The target is the probable GTP-binding protein EngB from Erysipelothrix: MAWNTQDAHLIISAAHASQFPETHQKEIVMVGKSNVGKSSIINALTNRKKLAYVGQRPGKTRLINFYHINDSLLLTDVPGYGFANRSKKEQADYGILMDGYFELRHPSIMMILVDIRRGIAGEDEMMIEFAEYNKIDYCIVLTKTDKLSNSKIVSTKRKIENNYLVPVFTFSSLKNETVEPIIEGLQDMLDR

The starting design is a 64-residue minibinder: RRRRRRRRRRSILGLFLMMILSEAYKRKGLTDEEFRRYAEEVIRLHEEGDDEKAVEVVDAVESR

Structure prediction before any mutation:
Amino acid sequence: MAWNTQDAHLIISAAHASQFPETHQKEIVMVGKSNVGKSSIINALTNRKKLAYVGQRPGKTRLINFYHINDSLLLTDVPGYGFANRSKKEQADYGILMDGYFELRHPSIMMILVDIRRGIAGEDEMMIEFAEYNKIDYCIVLTKTDKLSNSKIVSTKRKIENNYLVPVFTFSSLKNETVEPIIEGLQDMLDR
Amino acid sequence: RRRRRRRRRRSILGLFLMMILSEAYKRKGLTDEEFRRYAEEVIRLHEEGDDEKAVEVVDAVESR
């Protein structure tokens, strides 16, 4: 699959399912805790400085951002999960939004973003369980890797690879060389 | 009622409600039987589409 980003742009920020775009592209959905670095990886994957900022809105509305990458590929950014600091209503509303997304969309890949310093936590494990049960191919992207030594990056990556048996990538917004291996890995998964 | 038997789809809301209930079981001292009854009720309400009541069950357990 080609990874041309010259026409990459935000299609829509959707608050509910009636706003989801009707497309025929393969879809990659990104999930992870709030502040895991989704904006940085979106901009890196699209070769943009500020594309992800276009999708952010002031206030507390939780939106699903649909990015056109090219004729073959859609990149979807869902709100971060981070339930320890949210009301029960906010947690339920998040679950309802996300269930609506997965009921109507059939992403080819779920990218689970994990801050390498924090590791895989209970919410990440829930998303892994969800992907496995629903037969959604997934990969794990370890973000903010510039915060660790190379030896700790390698050992952490290998431990996760051994435990989950899926592709594991490393990413730092400060290290441009981390981007191409992710693109190549995603292309391999999409081409299966 | 005649409907096609399907594997129950795991849902993200359902997984989150179960996670919250599990934490309450550990922290609030629910008996195993209480936990099973609450978990079954949450699952049933969610599968019937009554998510507001499923959330209320979890909230009631959290407020104990």

The site of interest on EngB comprises helical residues from K88 to F102 and from G122 to N134, together with the loop residue F83. It mixes nonpolar and aromatic side chains with charged ones. Below, residues numbered up to 64 belong to the binder and higher numbers to the target. Nothing here has been tested at the bench: all structures and effects on binding are computed predictions.

Each candidate is compared with the incumbent, the best design so far. Initially this is the starting design, which cannot be placed on the target with confidence.

The first candidate is S11L+L13R, altering a loop residue and a leucine in the binder's second helix, neither with known contacts. It is expected to reduce affinity. Its placement is also uncertain, so no particular interaction can be blamed.

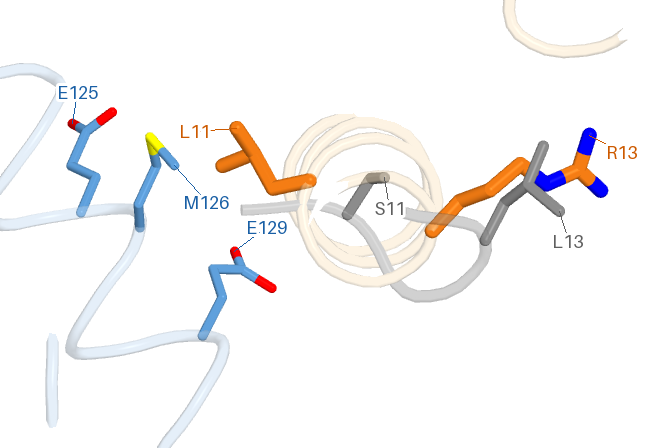
S11L+L13R near target E125, M126 and E129, with the old binder laid onto the new pose, old side chains in gray, new ones in orange and target residues in blue. Here and below, any dashes link polar atoms that lie close in one sampled model; the text counts only contacts that most of the models share.

R9E+S11V reverses a charge in the arginine-rich first helix and makes the loop serine nonpolar. Neither original residue has an assigned partner. The pair is predicted to be deleterious, and without a reliable pose the cause stays open.

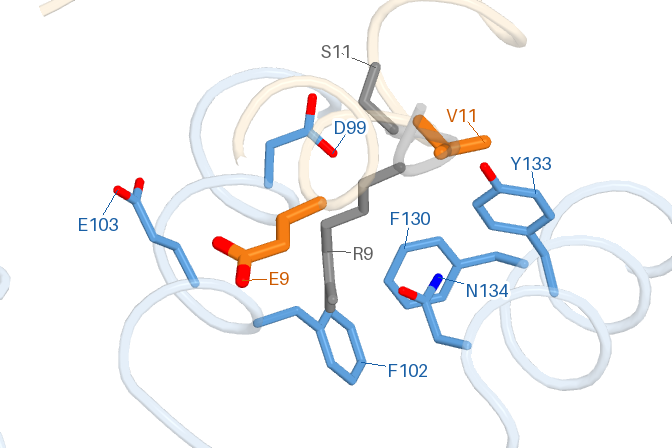
R9E+S11V with target D99, F102, E103, F130, Y133 and N134.

L15P replaces a leucine in the second helix whose contacts are likewise unknown. Affinity is expected to fall. The binder remains unplaced, but proline lacks an amide hydrogen and may disturb the helix itself.

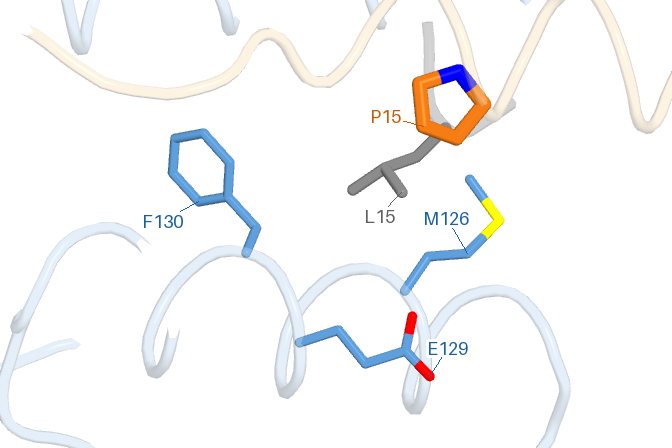
L15P with target M126, E129 and F130.

R7K+R9F changes two first-helix arginines with no established contacts, keeping one charge and exchanging the other for an aromatic ring. The prediction is neutral. No dependable binding mode emerges, and the starting design remains the incumbent.

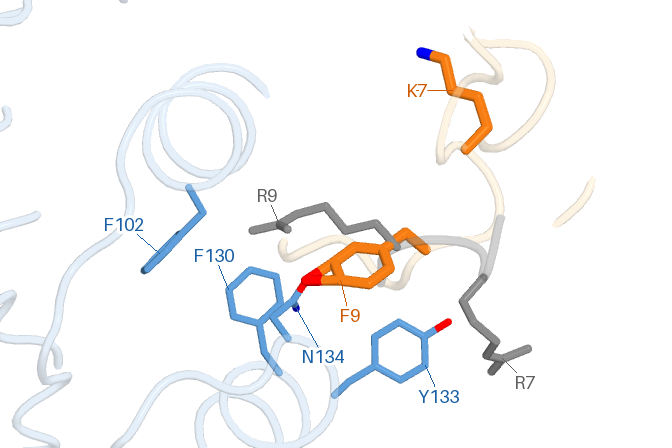
R7K+R9F with target F102, F130, Y133 and N134.

R8H+D59T alters the first and fourth helices, again at residues with no known partners. It is expected to enhance affinity and becomes the incumbent. A credible pose now appears, with the backbone of H8 hydrogen-bonded to target Y133, while T59 makes no persistent contact. A backbone bond does not require histidine, so the contacts do not explain the gain, and neither substitution can be credited alone.

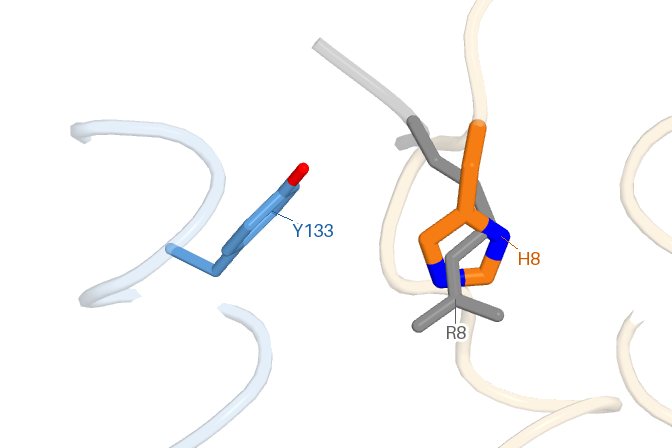
R8H with target Y133.

L15F+M19F puts aromatic rings in place of two second-helix residues that both rest against target M126. This is predicted to be deleterious, and the pose becomes unreliable. Two rigid rings may be too much bulk around the same methionine.

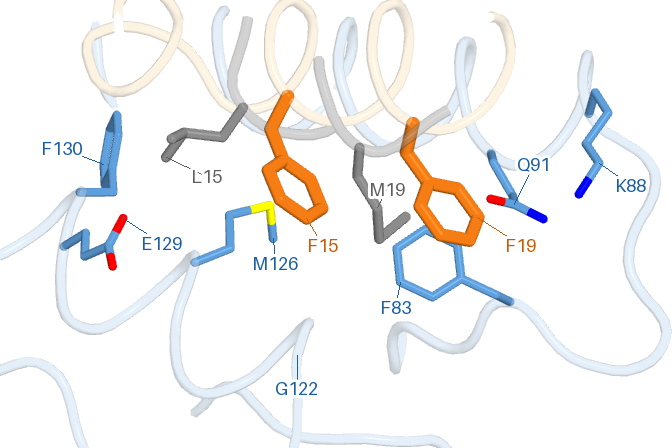
L15F+M19F with target F83, K88, Q91, G122, M126, E129 and F130.

L15F alone changes just one of those neighbours of M126. It is predicted to be neutral and is not retained. F15 still meets M126, and binder R10 gains a hydrogen bond to Y133 but loses its salt bridge to E129. Binder F16 also loses contact with E123, and M19 with M126. Since position 15 tolerates a ring, the preceding loss probably arises from M19F or from the combination.

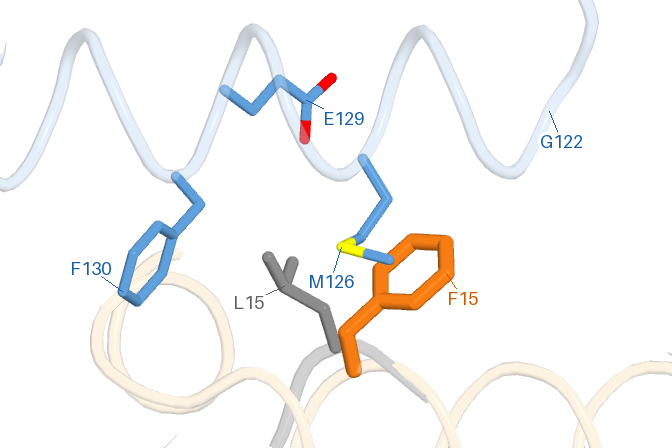
L15F with target G122, M126, E129 and F130.

In R10I+I20L, the outgoing arginine forms the salt bridge to target E129, lies against Y133 and hydrogen-bonds through its backbone to N134; the isoleucine touches K88. The candidate is expected to reduce affinity. It cannot be positioned reliably. Isoleucine cannot sustain a salt bridge, which may matter, but the reshaped side chain at 20 could contribute too.

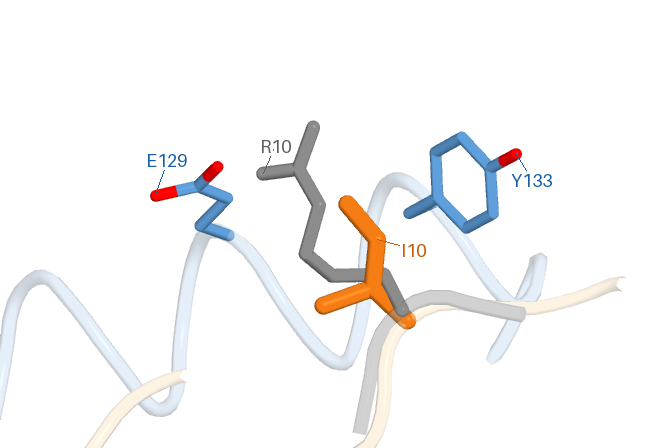
R10I with target E129 and Y133.

H8N+M19I changes the histidine whose backbone bonds to target Y133 and the methionine beside M126. The predicted effect is deleterious, with no trustworthy pose. Shorter, β-branched isoleucine may fit less well than flexible methionine, although its effect cannot be separated from that of H8N.

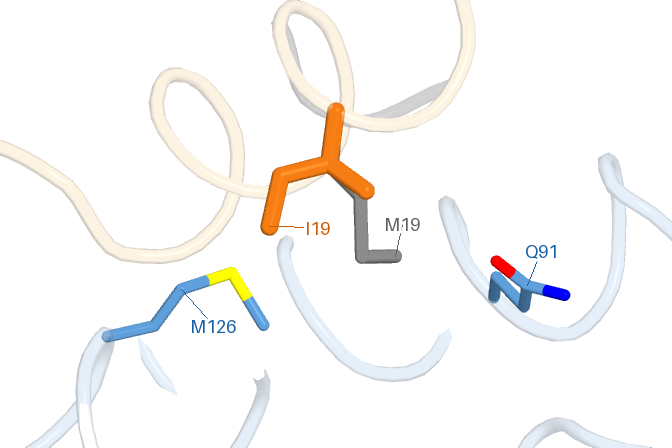
M19I with target Q91 and M126.

Next is L13F+E62L. L13 lies against target A92, G95 and I96, with a backbone hydrogen bond to D99, while E62 in the fourth helix touches K88. Affinity is expected to drop, and the placement is again uncertain. A ring may sit poorly on the shallow surface made by alanine and glycine, and leucine removes a negative charge near the lysine.

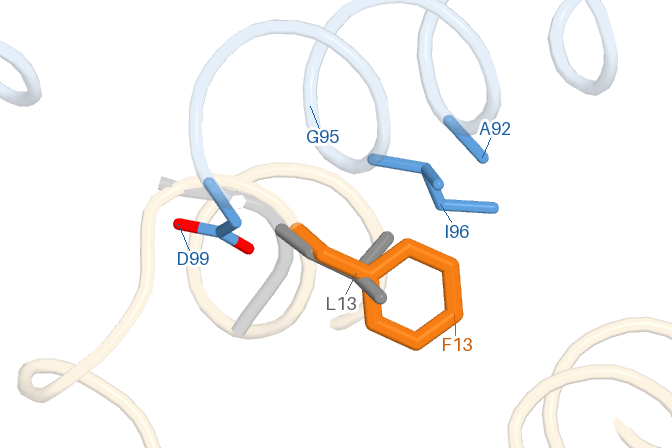
L13F with target A92, G95, I96 and D99.

I12P replaces a residue that nestles among target M98, F102, M127 and F130 and hydrogen-bonds through its backbone to D99. It is predicted to be deleterious, and the pose is no longer well defined. Proline cannot donate a backbone hydrogen bond and probably fills this hydrophobic pocket less fully.

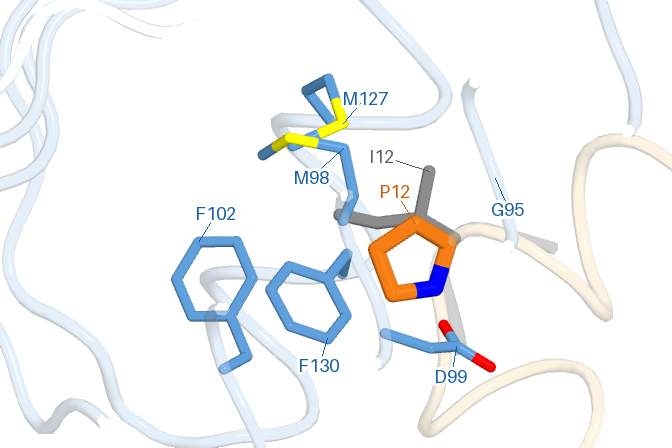
I12P with target G95, M98, D99, F102, M127 and F130.

F16I exchanges a second-helix ring, in contact with target Y94, E123 and M126, for a smaller aliphatic group. It is expected to enhance affinity greatly and gives the new incumbent. I16 keeps M126 but otherwise touches F83 and Q91. Binder M19 now reaches F83 as well, and R9 meets Y133. The smaller side chain plausibly lets the whole helix settle more comfortably, an effect extending beyond the substituted position.

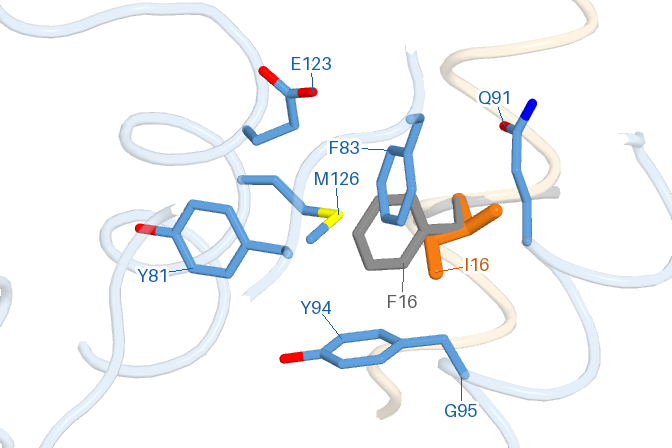
F16I with target Y81, F83, Q91, Y94, G95, E123 and M126.

L13R+E62D is built on that design, where L13 touches target A92 and G95 and bonds through its backbone to D99, and E62 forms a salt bridge with K88. The pair is expected to reduce affinity. Yet R13 keeps the backbone bond and adds a salt bridge to D99, D62 still pairs with K88, and binder M19 gains E123. R13 does trade A92 for I96, so losing leucine's close fit may outweigh the new ion pair, which must compete with water.

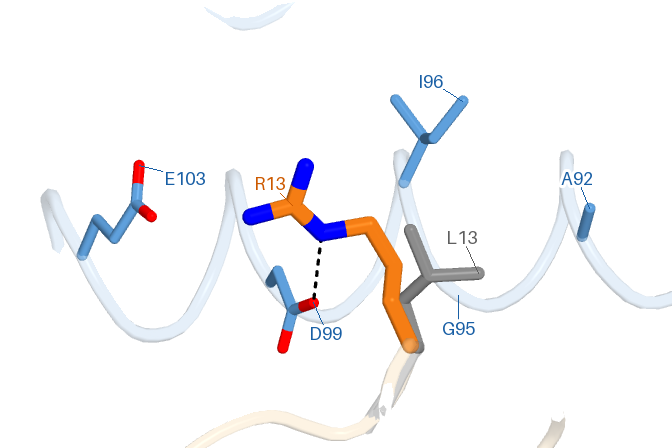
L13R with target A92, G95, I96, D99 and E103.

L13Y+E62Y puts tyrosine at the same two positions, replacing the leucine over target A92 and G95 and the glutamate paired with K88. This is predicted to be strongly deleterious, and no reliable pose remains. As with L13F+E62L, bulk at 13 comes together with loss of charge at 62, and either could be responsible.

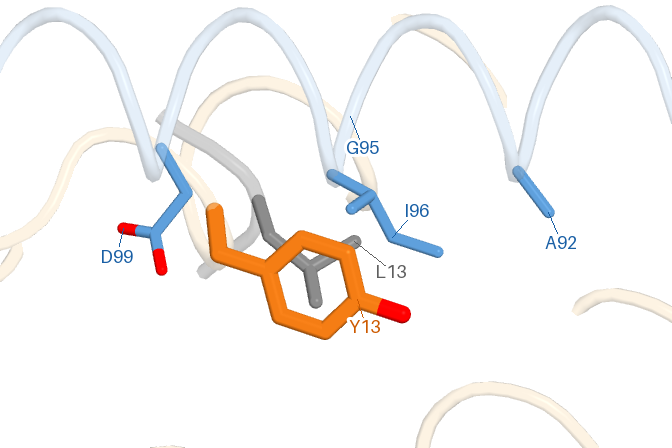
L13Y with target A92, G95, I96 and D99.

V58L+E62D enlarges a fourth-helix valine that has no persistent target contact and shortens the acid paired with K88. It is predicted to be beneficial, and both substitutions are carried forward. L58 now reaches K88, D62 preserves the salt bridge, and binder M19 gains E123. Lysine has a hydrocarbon stem as well as a charged tip, so a leucine and a carboxylate may complement it together. Neither substitution is isolated, but the result makes L13R the likelier burden in L13R+E62D.

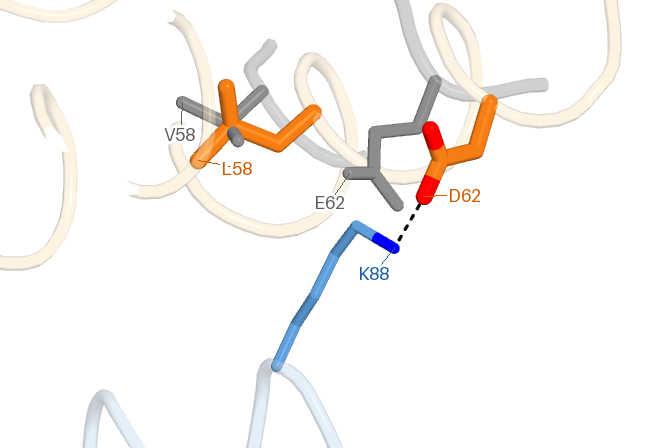
V58L+E62D with target K88.

I12L+M19I alters the isoleucine among target M98, F102, M127 and F130 and the methionine that now spans F83, E123 and M126. A large reduction in affinity is expected. L12 retains its pocket contacts and backbone bond to D99, and even adds M126. I19, however, keeps only M126, and binder R9 loses Y133. The shortened reach at 19 is a plausible cause, consistent with H8N+M19I, though leucine may also fit the pocket less well.

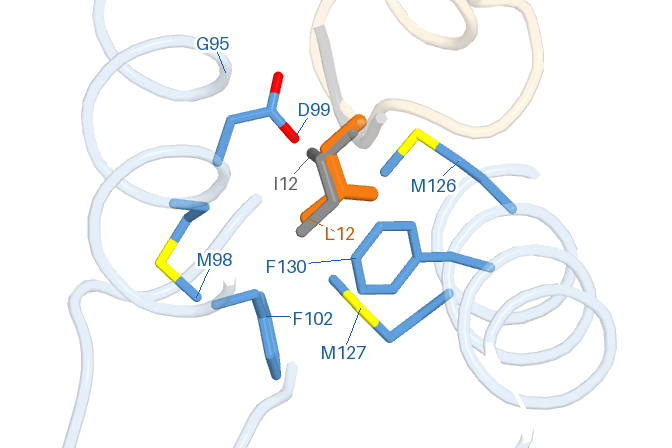
I12L with target G95, M98, D99, F102, M126, M127 and F130.

D51T changes a fourth-helix aspartate with no lasting contact on the target. It is expected to enhance affinity and joins the incumbent. T51 only grazes target A92 and I96, while binder S11 gains a hydrogen bond to D99. Removing a charge beside a nonpolar patch may allow slightly closer seating, but such light contact explains the gain only in part.

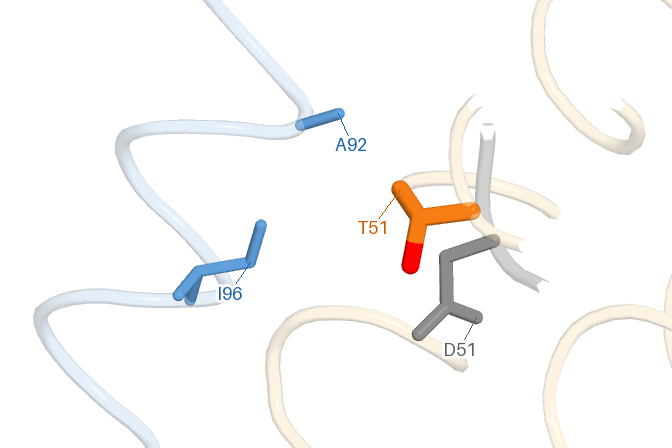
D51T with target A92 and I96.

R10N+I12P replaces the arginine lying against target Y133 and the pocket isoleucine whose backbone bonds to D99. The candidate is predicted to be strongly deleterious. N10 still touches Y133, and binder I16 gains Y94. P12 stays near M98, D99, F102 and F130, but loses M127 and the hydrogen bond. Because I12P is also unfavorable alone, proline probably accounts for at least part of the loss.

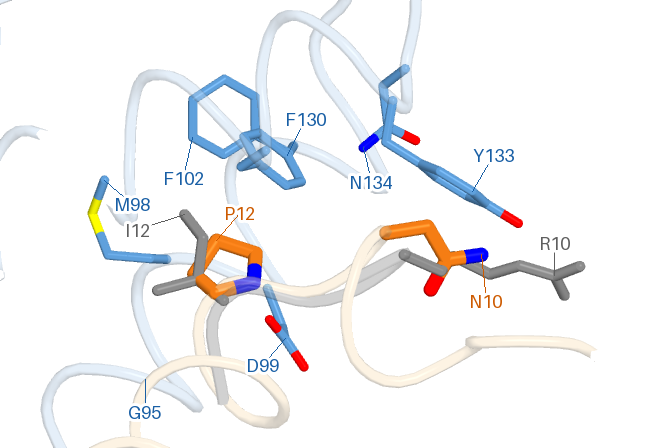
R10N+I12P with target G95, M98, D99, F102, F130, Y133 and N134.

The best design overall is R8H+F16I+D51T+V58L+D59T+E62D. It has a confidently modelled interface and is expected to bind far better than the starting design.

Its sequence is: RRRRRRRHRRSILGLILMMILSEAYKRKGLTDEEFRRYAEEVIRLHEEGDTEKAVEVLTAVDSR

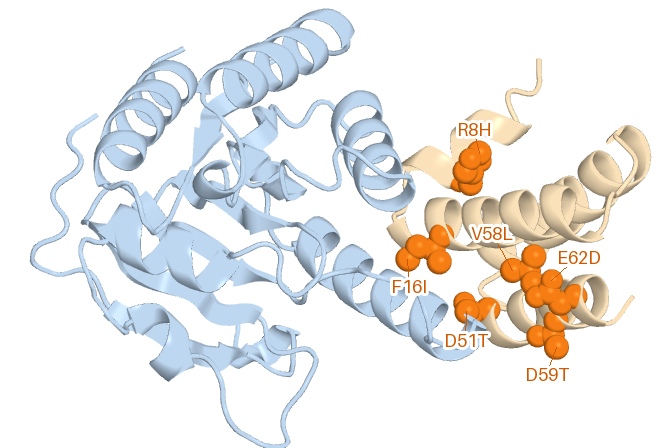
The final complex, with the target in pale blue, the binder in pale orange and side chains that differ from the start as orange spheres.

Against this target, the predictions favor a largely aliphatic face on the binder's second helix. Isoleucine at 12 fills the pocket of target M98, F102, M127 and F130, and leucine at 13 covers A92 and G95. Both bond through their backbones to D99, which binder S11 also engages. Position 15, against M126 and F130, takes leucine and tolerated phenylalanine in an earlier incumbent. At 16, isoleucine is strongly preferred to phenylalanine and contacts F83, Q91 and M126. A long, flexible methionine at 19 reaches F83 and E123, while I20 meets K88 and Q91.

At one edge, binder R9 and R10 lie against target Y133, with the backbone of R9 bonded to N134. At the other, K88 appears best served by nonpolar V55 and L58 and an acid at 62. Threonine is favored over aspartate at 51.

The predictions argue against proline at 12 or 15. More tentatively, because these changes come only in pairs, they disfavor aromatic or charged residues at 13, isoleucine or phenylalanine at 19, and loss of the acid at 62. Here, a side chain that suits the shape of the surface seems to count for more than added bulk or an extra salt bridge.